Substitutions in a minibinder against cofilin

The target is cofilin from Perkinsus olseni: MTDTGVDASCLAAYNSFKKNRDKRYIIFRANDDDRVVVASEGGRDQTYTDFMAAIADEREPGYGVVDFKPEGSEEEKTLLLLWVPDSCIMKKRMLLVSLKQTMQRYFEGTHRVITARDLSELVPESVSSQLQRC

The starting design is a 66-residue minibinder: MSEFEKIAEDFKKVFSDEELKEIYEAAKKYGGSEEGVEALRKKNRGKARLYLILVILIRKYLFPSQ

A model of the two together, with the target as the first chain:
């Protein structure tokens, strides 16, 4: 099996998230070996704003899965979000962007990949707008 | 659309044209040419991430995907 750069524990965590619906979000980041691993999680007592605070690191890109209720929607959608801040070094951003197709394949059931390059693109209104452009 | 074309689109959505040029120049240090990228792919299957980045950069700047 070709090494994808995404640790197997990431898929296991997502499958648990999807089945149990006991977390608001999971955050994945690259470790020192340039492999994506689970970095943190938030319970259902947390909100989308808590997710924003957790993922929006100026120096570290990441992926997030988060249950989000778009404005005007009756139902939550499970989002796969790619955080690639312009403030982060190029090599880290390249790594995370290069894994988008693998993450989409692994994380079945997510609505789509939402990409954010700064905090203004993470706010609920921007995310809702990106979902509508589909 | 091939996986490489999809990755190139992903890069185009995130990086500016100036940033893509910087990525291409950096990638020349690893493989340099289309022949070099193909040689890396054939010899270094375990470095698929680097290979994909190099293929994307060469295609973006030499033979852009449509």

All structures and effects on binding described here are predicted by computation, and none has been measured in the laboratory.

1. R45P is predicted to be neutral. In the binder's fourth helix, R45 only grazes target T2, and proline makes no steady contact, so little appears to be lost with the long, charged side chain. Elsewhere, binder K13 gains a backbone hydrogen bond to target R117. The starting design remains the reference.

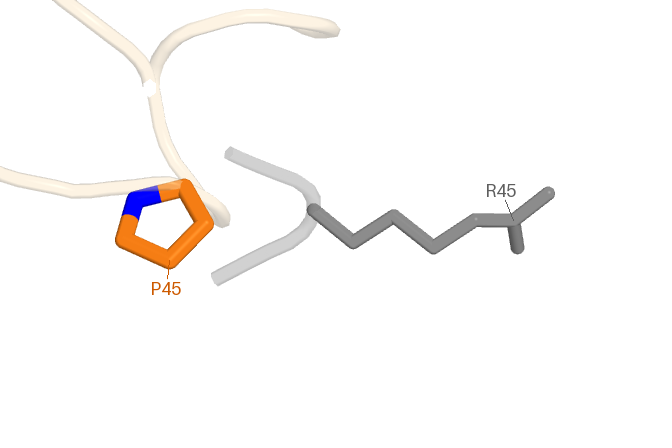
R45P, with no target residue near enough to draw; in the close-ups, old side chains are gray, new ones orange and target residues blue. Only one of the repeated predictions is pictured each time, with dashes for its possible hydrogen bonds; only those that persist from model to model count as bonds in the text.

2. G46A gives a large predicted loss and is not kept. Binder G46, also in the fourth helix, has no steady contact with the target, yet the variant cannot be placed on cofilin with confidence. Alanine adds a methyl group and restricts the backbone, but the contacts do not explain so large an effect.

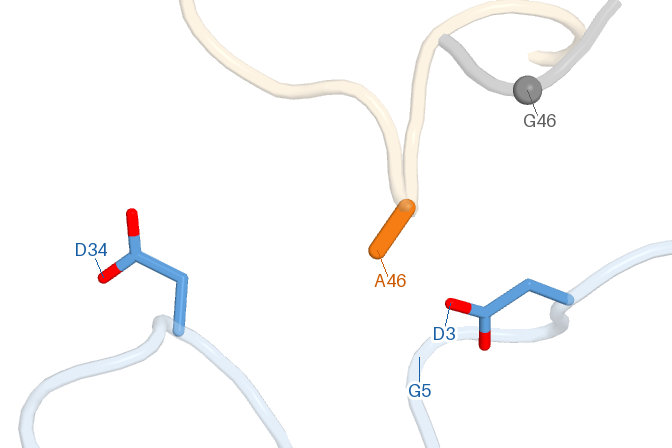
G46A beside target D3, G5 and D34.

3. F11K+V14I+I23L is expected to be a much weaker binder, and the reference stands. In the binder's first helix, F11 lies against target M94, V97 and S98, and V14 against target V97, while I23 in the second helix meets target M90 and M94. No reliable complex emerges for the variant. Placing a charged lysine on this largely nonpolar surface is a plausible cause, although the three substitutions cannot be separated.

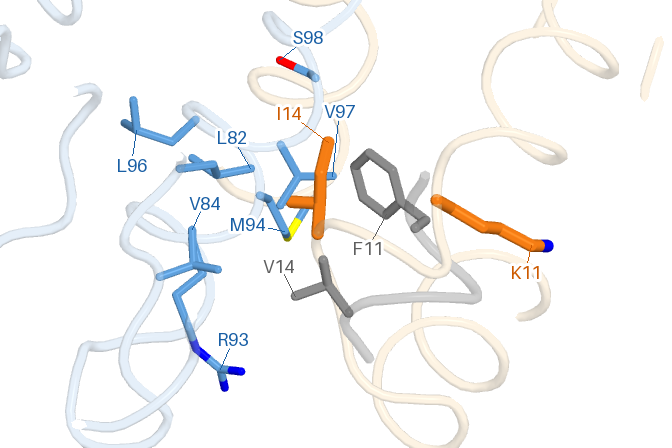
F11K and V14I with target residues including M94, V97 and S98.

4. N44K+R45P is expected to leave affinity about the same, so neither substitution is retained. Binder position 44, in the loop before the fourth helix, makes no steady contact as asparagine or as lysine. Proline again removes only a marginal contact with target T2, in keeping with the first trial.

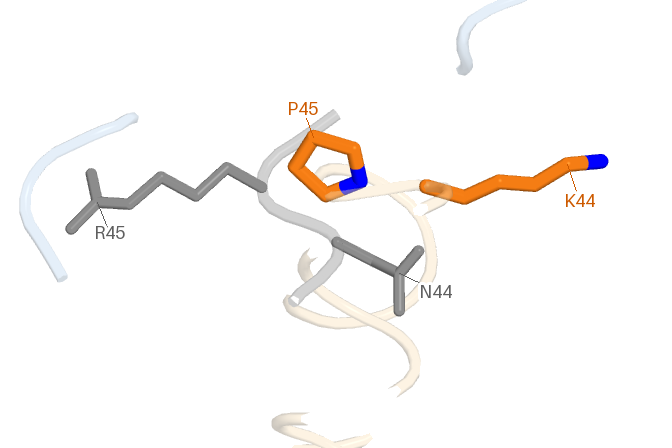
N44K and R45P, with no target residue close enough to be shown.

5. N44K alone is predicted to weaken binding greatly and is discarded. Binder N44 has no steady target contact to lose, yet the variant's binding mode is uncertain. The contacts offer no explanation. Since the same lysine is tolerated next to P45, its effect seems to depend on the surrounding sequence.

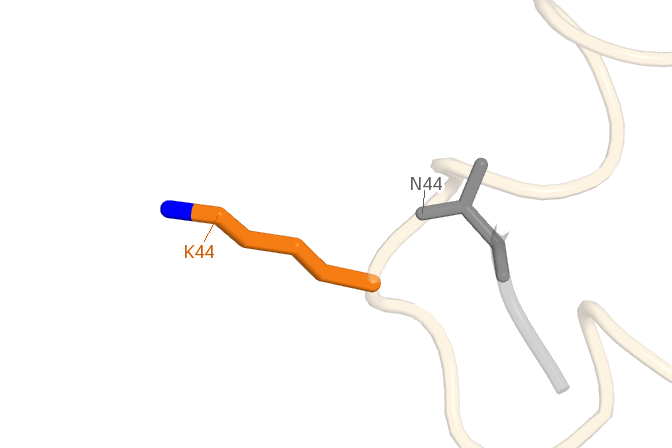
N44K, with no target residue within drawing range.

6. F11R+I23D+Y30M is predicted to be strongly deleterious and is set aside. Binder F11 and I23 both rest on target M94, whereas Y30, in the second helix, has no steady contact. The variant has no dependable placement. Two hydrophobic side chains become charged, and the cost of stripping water from them against methionine and valine could account for the result, though no single substitution is tested.

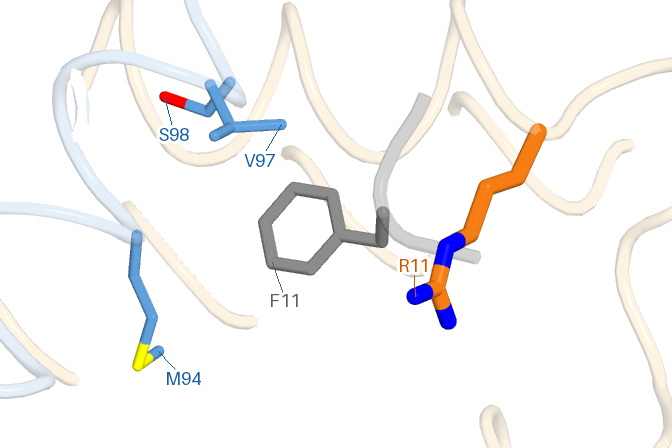
F11R facing target M94, V97 and S98.

7. F11Y+F15N+E19F is expected to reduce affinity sharply, leaving the reference unchanged. Binder F15, in the loop after the first helix, covers target R93, M94 and V97. E19, in the second helix, touches target M90 and forms a salt bridge with target R93. The substitutions remove that acid and the ring at position 15 and add a hydroxyl to F11, and no convincing complex results. Any of these changes could contribute.

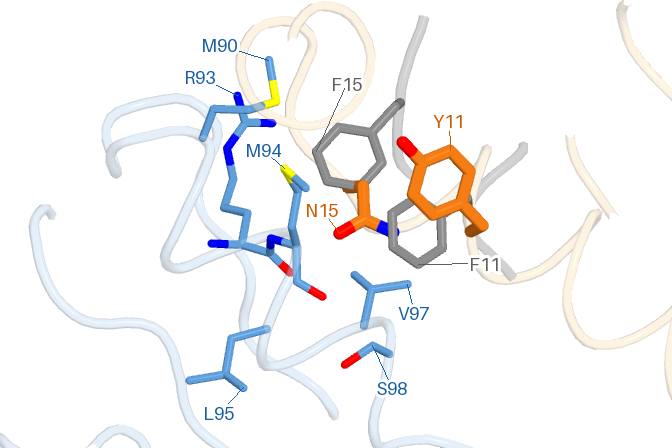
F11Y and F15N with target M90, R93, M94, L95, V97 and S98.

8. A26I is predicted to strengthen binding and becomes the reference. In the binder's second helix, A26 has no steady contact, whereas the larger isoleucine reaches target M90 and M94. Flexible, nonpolar methionines mould well around a branched hydrocarbon, so this added packing is the likely source of the gain. Binder Y30 also acquires a hydrogen bond to target K91, and binder K13 no longer sits near the like charge of target K100, while F15 loses its contact with target M94.

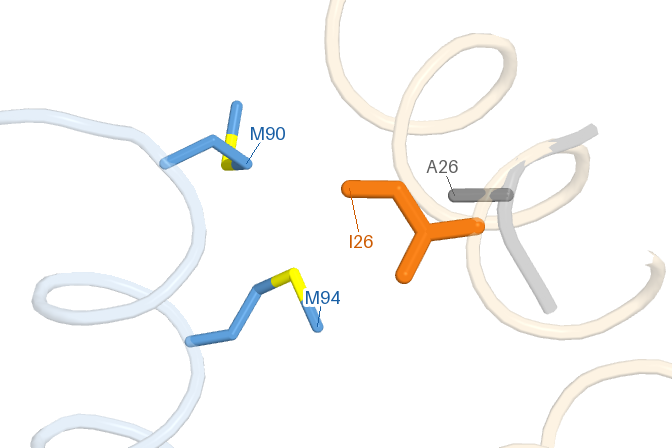
A26I next to target M90 and M94.

9. R45P+K47L yields a predicted gain, and both substitutions are carried forward. In the binder's fourth helix, K47 only brushes target D34, while leucine rests against target K91, whose long hydrocarbon stem can serve as a packing surface. Proline gives up faint contacts with target M1 and D3. Binder F15 regains target M94 and binder N44 forms a hydrogen bond to target D34, but the bond from Y30 is lost. The earlier neutrality of R45P points toward the leucine, although K47L is not tested alone.

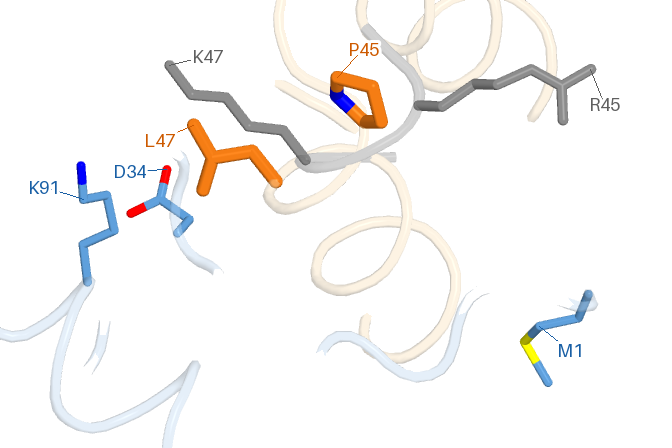
R45P and K47L with target M1, D34 and K91.

10. R49T+V55L is predicted to weaken binding severely and is not adopted. Both positions lie in the binder's fourth helix. R49 lies along target T4 and forms hydrogen bonds to the backbone of target D3 and T4, while V55 has no steady contact. The variant's position on cofilin is unresolved. Threonine is probably too short to reproduce the arginine's bonds to this terminal loop, which makes R49T the likelier cause.

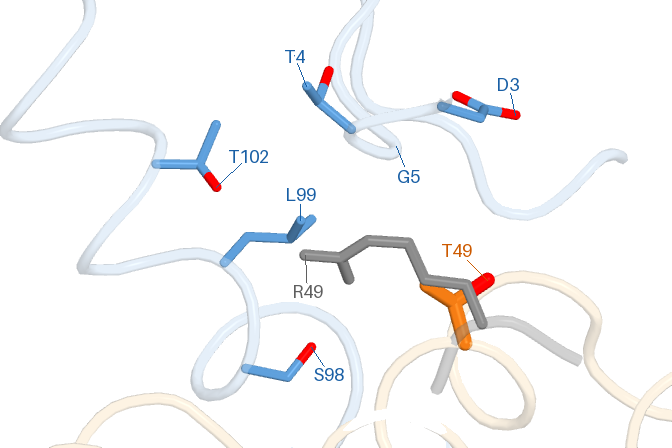
R49T with target D3, T4, G5, S98, L99 and T102.

11. V14I+G46A+P64K brings a large predicted loss, and the reference is retained. Binder V14 touches target V97 and makes a backbone hydrogen bond to target R117. G46 now skims target D33 and D34, and P64, in the binder's final loop, makes no steady contact. No trustworthy complex is obtained. G46A produced a similar result alone in the starting design, so this trial says little about its two companions.

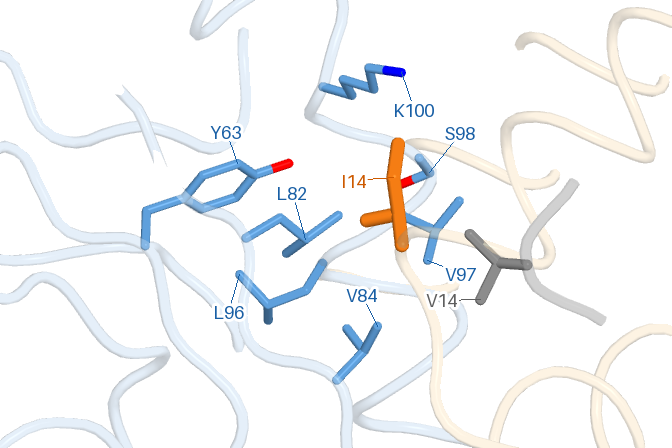
V14I among target residues including L82, V84, V97 and K100.

12. F11P is expected to be a far weaker binder and is dropped. The contacts of binder F11 with target M94, V97 and S98 give way to an uncertain binding mode. Proline both removes the aromatic ring and lacks the amide hydrogen needed within a helix, so lost packing and a distorted first helix are both reasonable explanations.

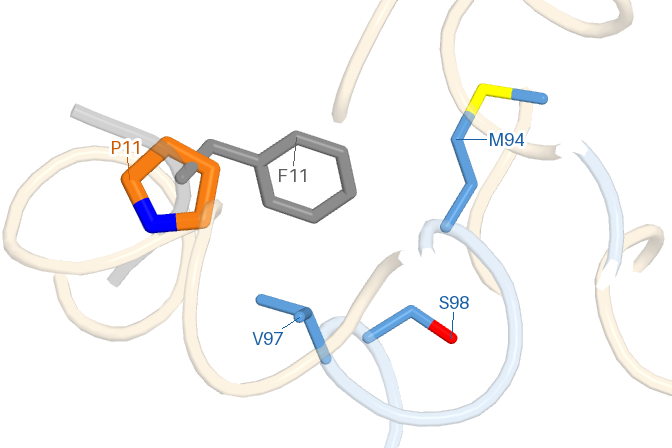
F11P opposite target M94, V97 and S98.

13. K12I+V14I is expected to reduce affinity substantially, and the reference stays. Binder K12, in the first helix, has no steady target contact, while V14 engages target V97 and R117. The variant cannot be positioned reliably. Isoleucine adds just one carbon to valine and could keep the backbone bond, so the contacts give no clear reason, and the loss cannot be assigned to either substitution.

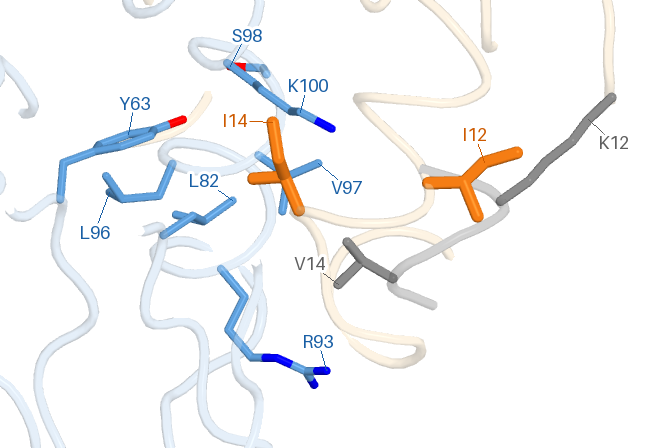
K12I and V14I with target residues including L82, R93, V97 and K100.

14. F4Y+Y51K+V55L is predicted to be beneficial and supplies the new reference. None of the new side chains, at position 4 in the binder's first helix or 51 and 55 in its fourth, contacts the target steadily. The light touch of Y51 on target M94 disappears, as does the packing of binder L47 on target K91. The gain is therefore not explained by contacts and may arise within the binder itself. The tolerance of L55 here supports R49T as the cause in trial 10.

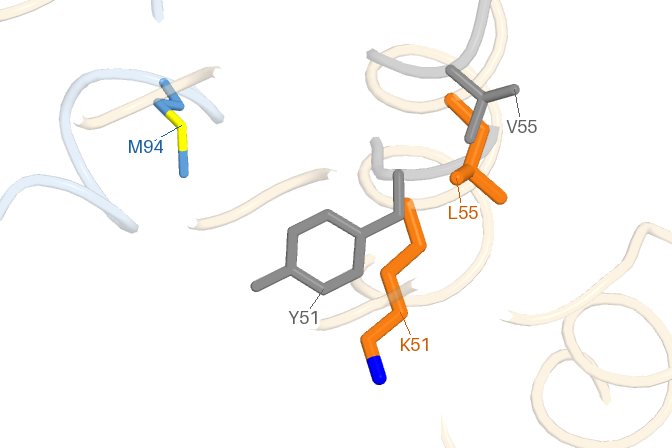
Y51K and V55L with target M94.

15. V14I+N44K+I53V is expected to enhance affinity, and all three substitutions enter the reference. Binder I14 keeps the contact with target V97 and the backbone bond to target R117, and also reaches T115 on a target strand. K44 lacks the asparagine's hydrogen bond to target D34, and position 53, in the binder's fourth helix, only grazes target S98 with either side chain. Binder F15 again loses target M94. The extra reach of I14 may help, but it is not isolated, and V14I has also appeared in three large predicted losses with other partners.

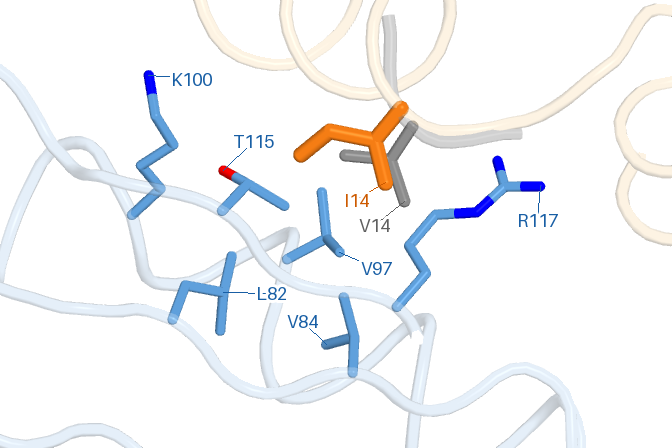
V14I with target L82, V84, V97, K100, T115 and R117.

16. E3M is predicted to be highly deleterious and is not kept. Near the start of the binder's first helix, E3 forms a salt bridge with target R105. Uncharged methionine cannot replace that interaction, and the variant has no well-defined place on the target. Since this is a single substitution, it suggests that the charge pair helps secure this end of the helix.

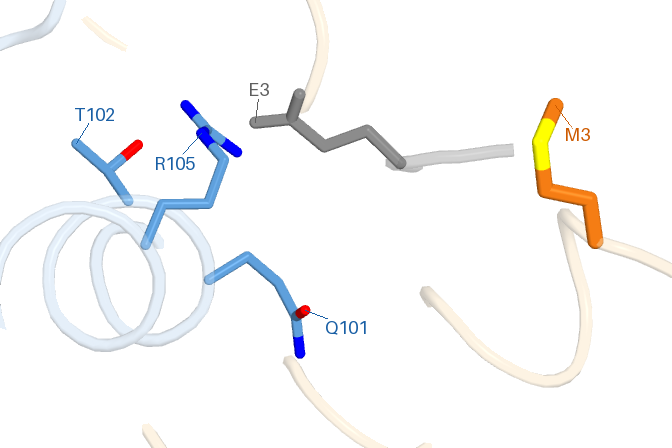
E3M near target Q101, T102 and R105.

17. S33T+G46A produces no appreciable predicted change, so the reference stands. Binder position 33, in a loop, makes no steady contact before or after. G46 lies at the fringe of target D3, D33, D34 and R35, and alanine settles against the last two. A methyl group can thus be accommodated here, unlike in trial 2, perhaps owing to the accumulated substitutions or to T33.

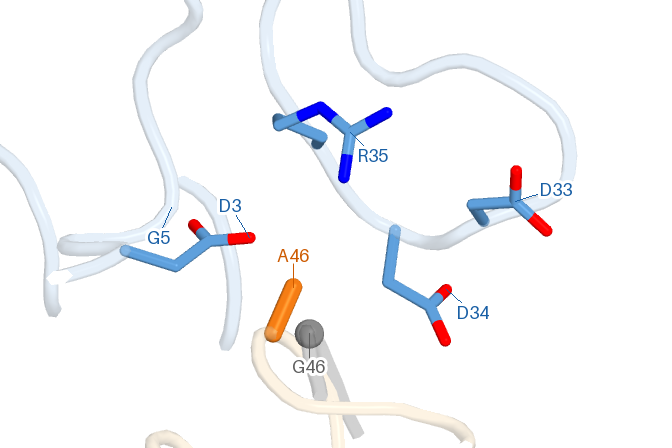
G46A with target D3, G5, D33, D34 and R35.

18. G46A+L52A+F63A is expected to be a weaker binder and is not carried forward. Binder L52, in the fourth helix, and F63, in the final loop, have no steady target contacts, nor do their replacements. A46 now meets target L99, while binder R49 loses target S98 and L99, and binder L54 loses target M94. Binder I7 gains packing on target S98 and Q101, and binder K44 a salt bridge to target D34, apparently without compensating. Removing two bulky side chains may loosen the binder's fold and shift its fourth helix.

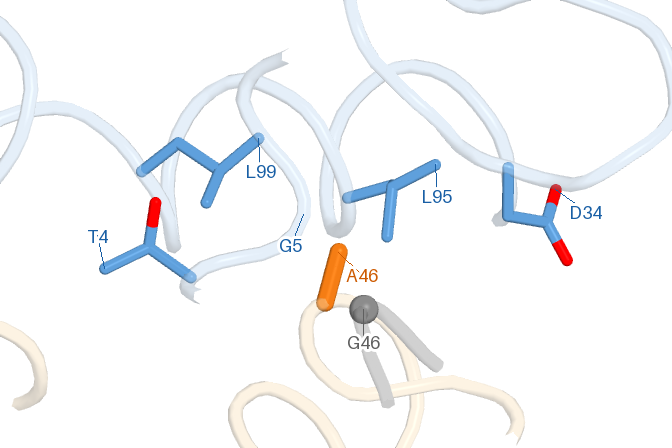
G46A with target T4, G5, D34, L95 and L99.

19. E3I+K6R+G46A results in a large predicted loss and is rejected. In the binder's first helix, E3 pairs with target R105 and K6 lies against target Q101, while G46 has only glancing contacts. No credible complex is found. As with E3M, a hydrophobic residue replaces the acid, so the lost salt bridge is a consistent explanation, though K6R and G46A may contribute.

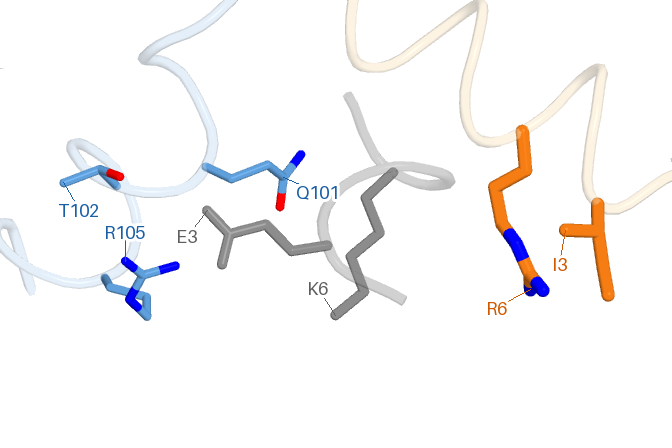
E3I and K6R with target Q101, T102 and R105.

The best design is that of trial 15, F4Y+V14I+A26I+N44K+R45P+K47L+Y51K+I53V+V55L, which has a confidently modelled interface and is expected to be a much stronger binder than the starting design.

Its sequence is: MSEYEKIAEDFKKIFSDEELKEIYEIAKKYGGSEEGVEALRKKKPGLARLKLVLLILIRKYLFPSQ

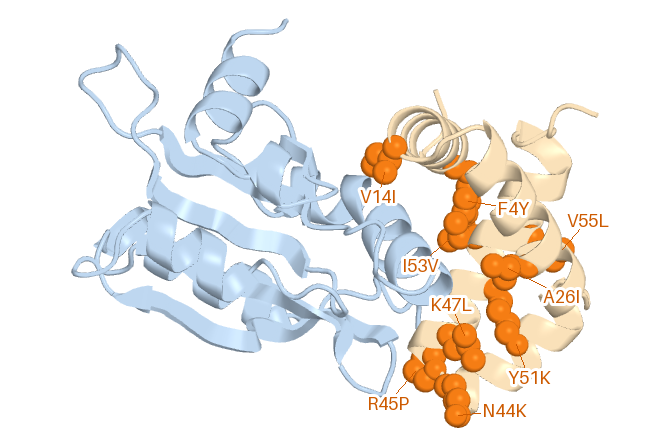
The final complex, with the target in pale blue, the binder in pale orange and side chains that differ from the start as orange spheres.

The predictions favor hydrophobic coverage of the helical target surface formed by M90, M94, L95 and V97. Binder F11 and F15 supply aromatic rings, and I14, I23, I26, L50 and L54 supply aliphatic packing. Isoleucine at position 26 is the only gain traced to a single substitution.

Around this patch, the predictions favor acids at binder positions 3, 10 and 19, facing target R105, K100, and R93 with R117, respectively. The evidence is most direct for E3, while D10 is never varied. They also favor a long hydrogen-bond donor at position 49, where arginine finally bonds to target S98 and lies against target T4 and L99.

The models argue against proline or charge at binder position 11, hydrophobic residues at position 3, shortening R49, and trimming L52 and F63 together, although several of these cautions rest on combined substitutions. Glycine remains the safer choice at position 46, where no alanine variant gives a predicted gain. V14I and N44K are favored only in the combination that carried them forward.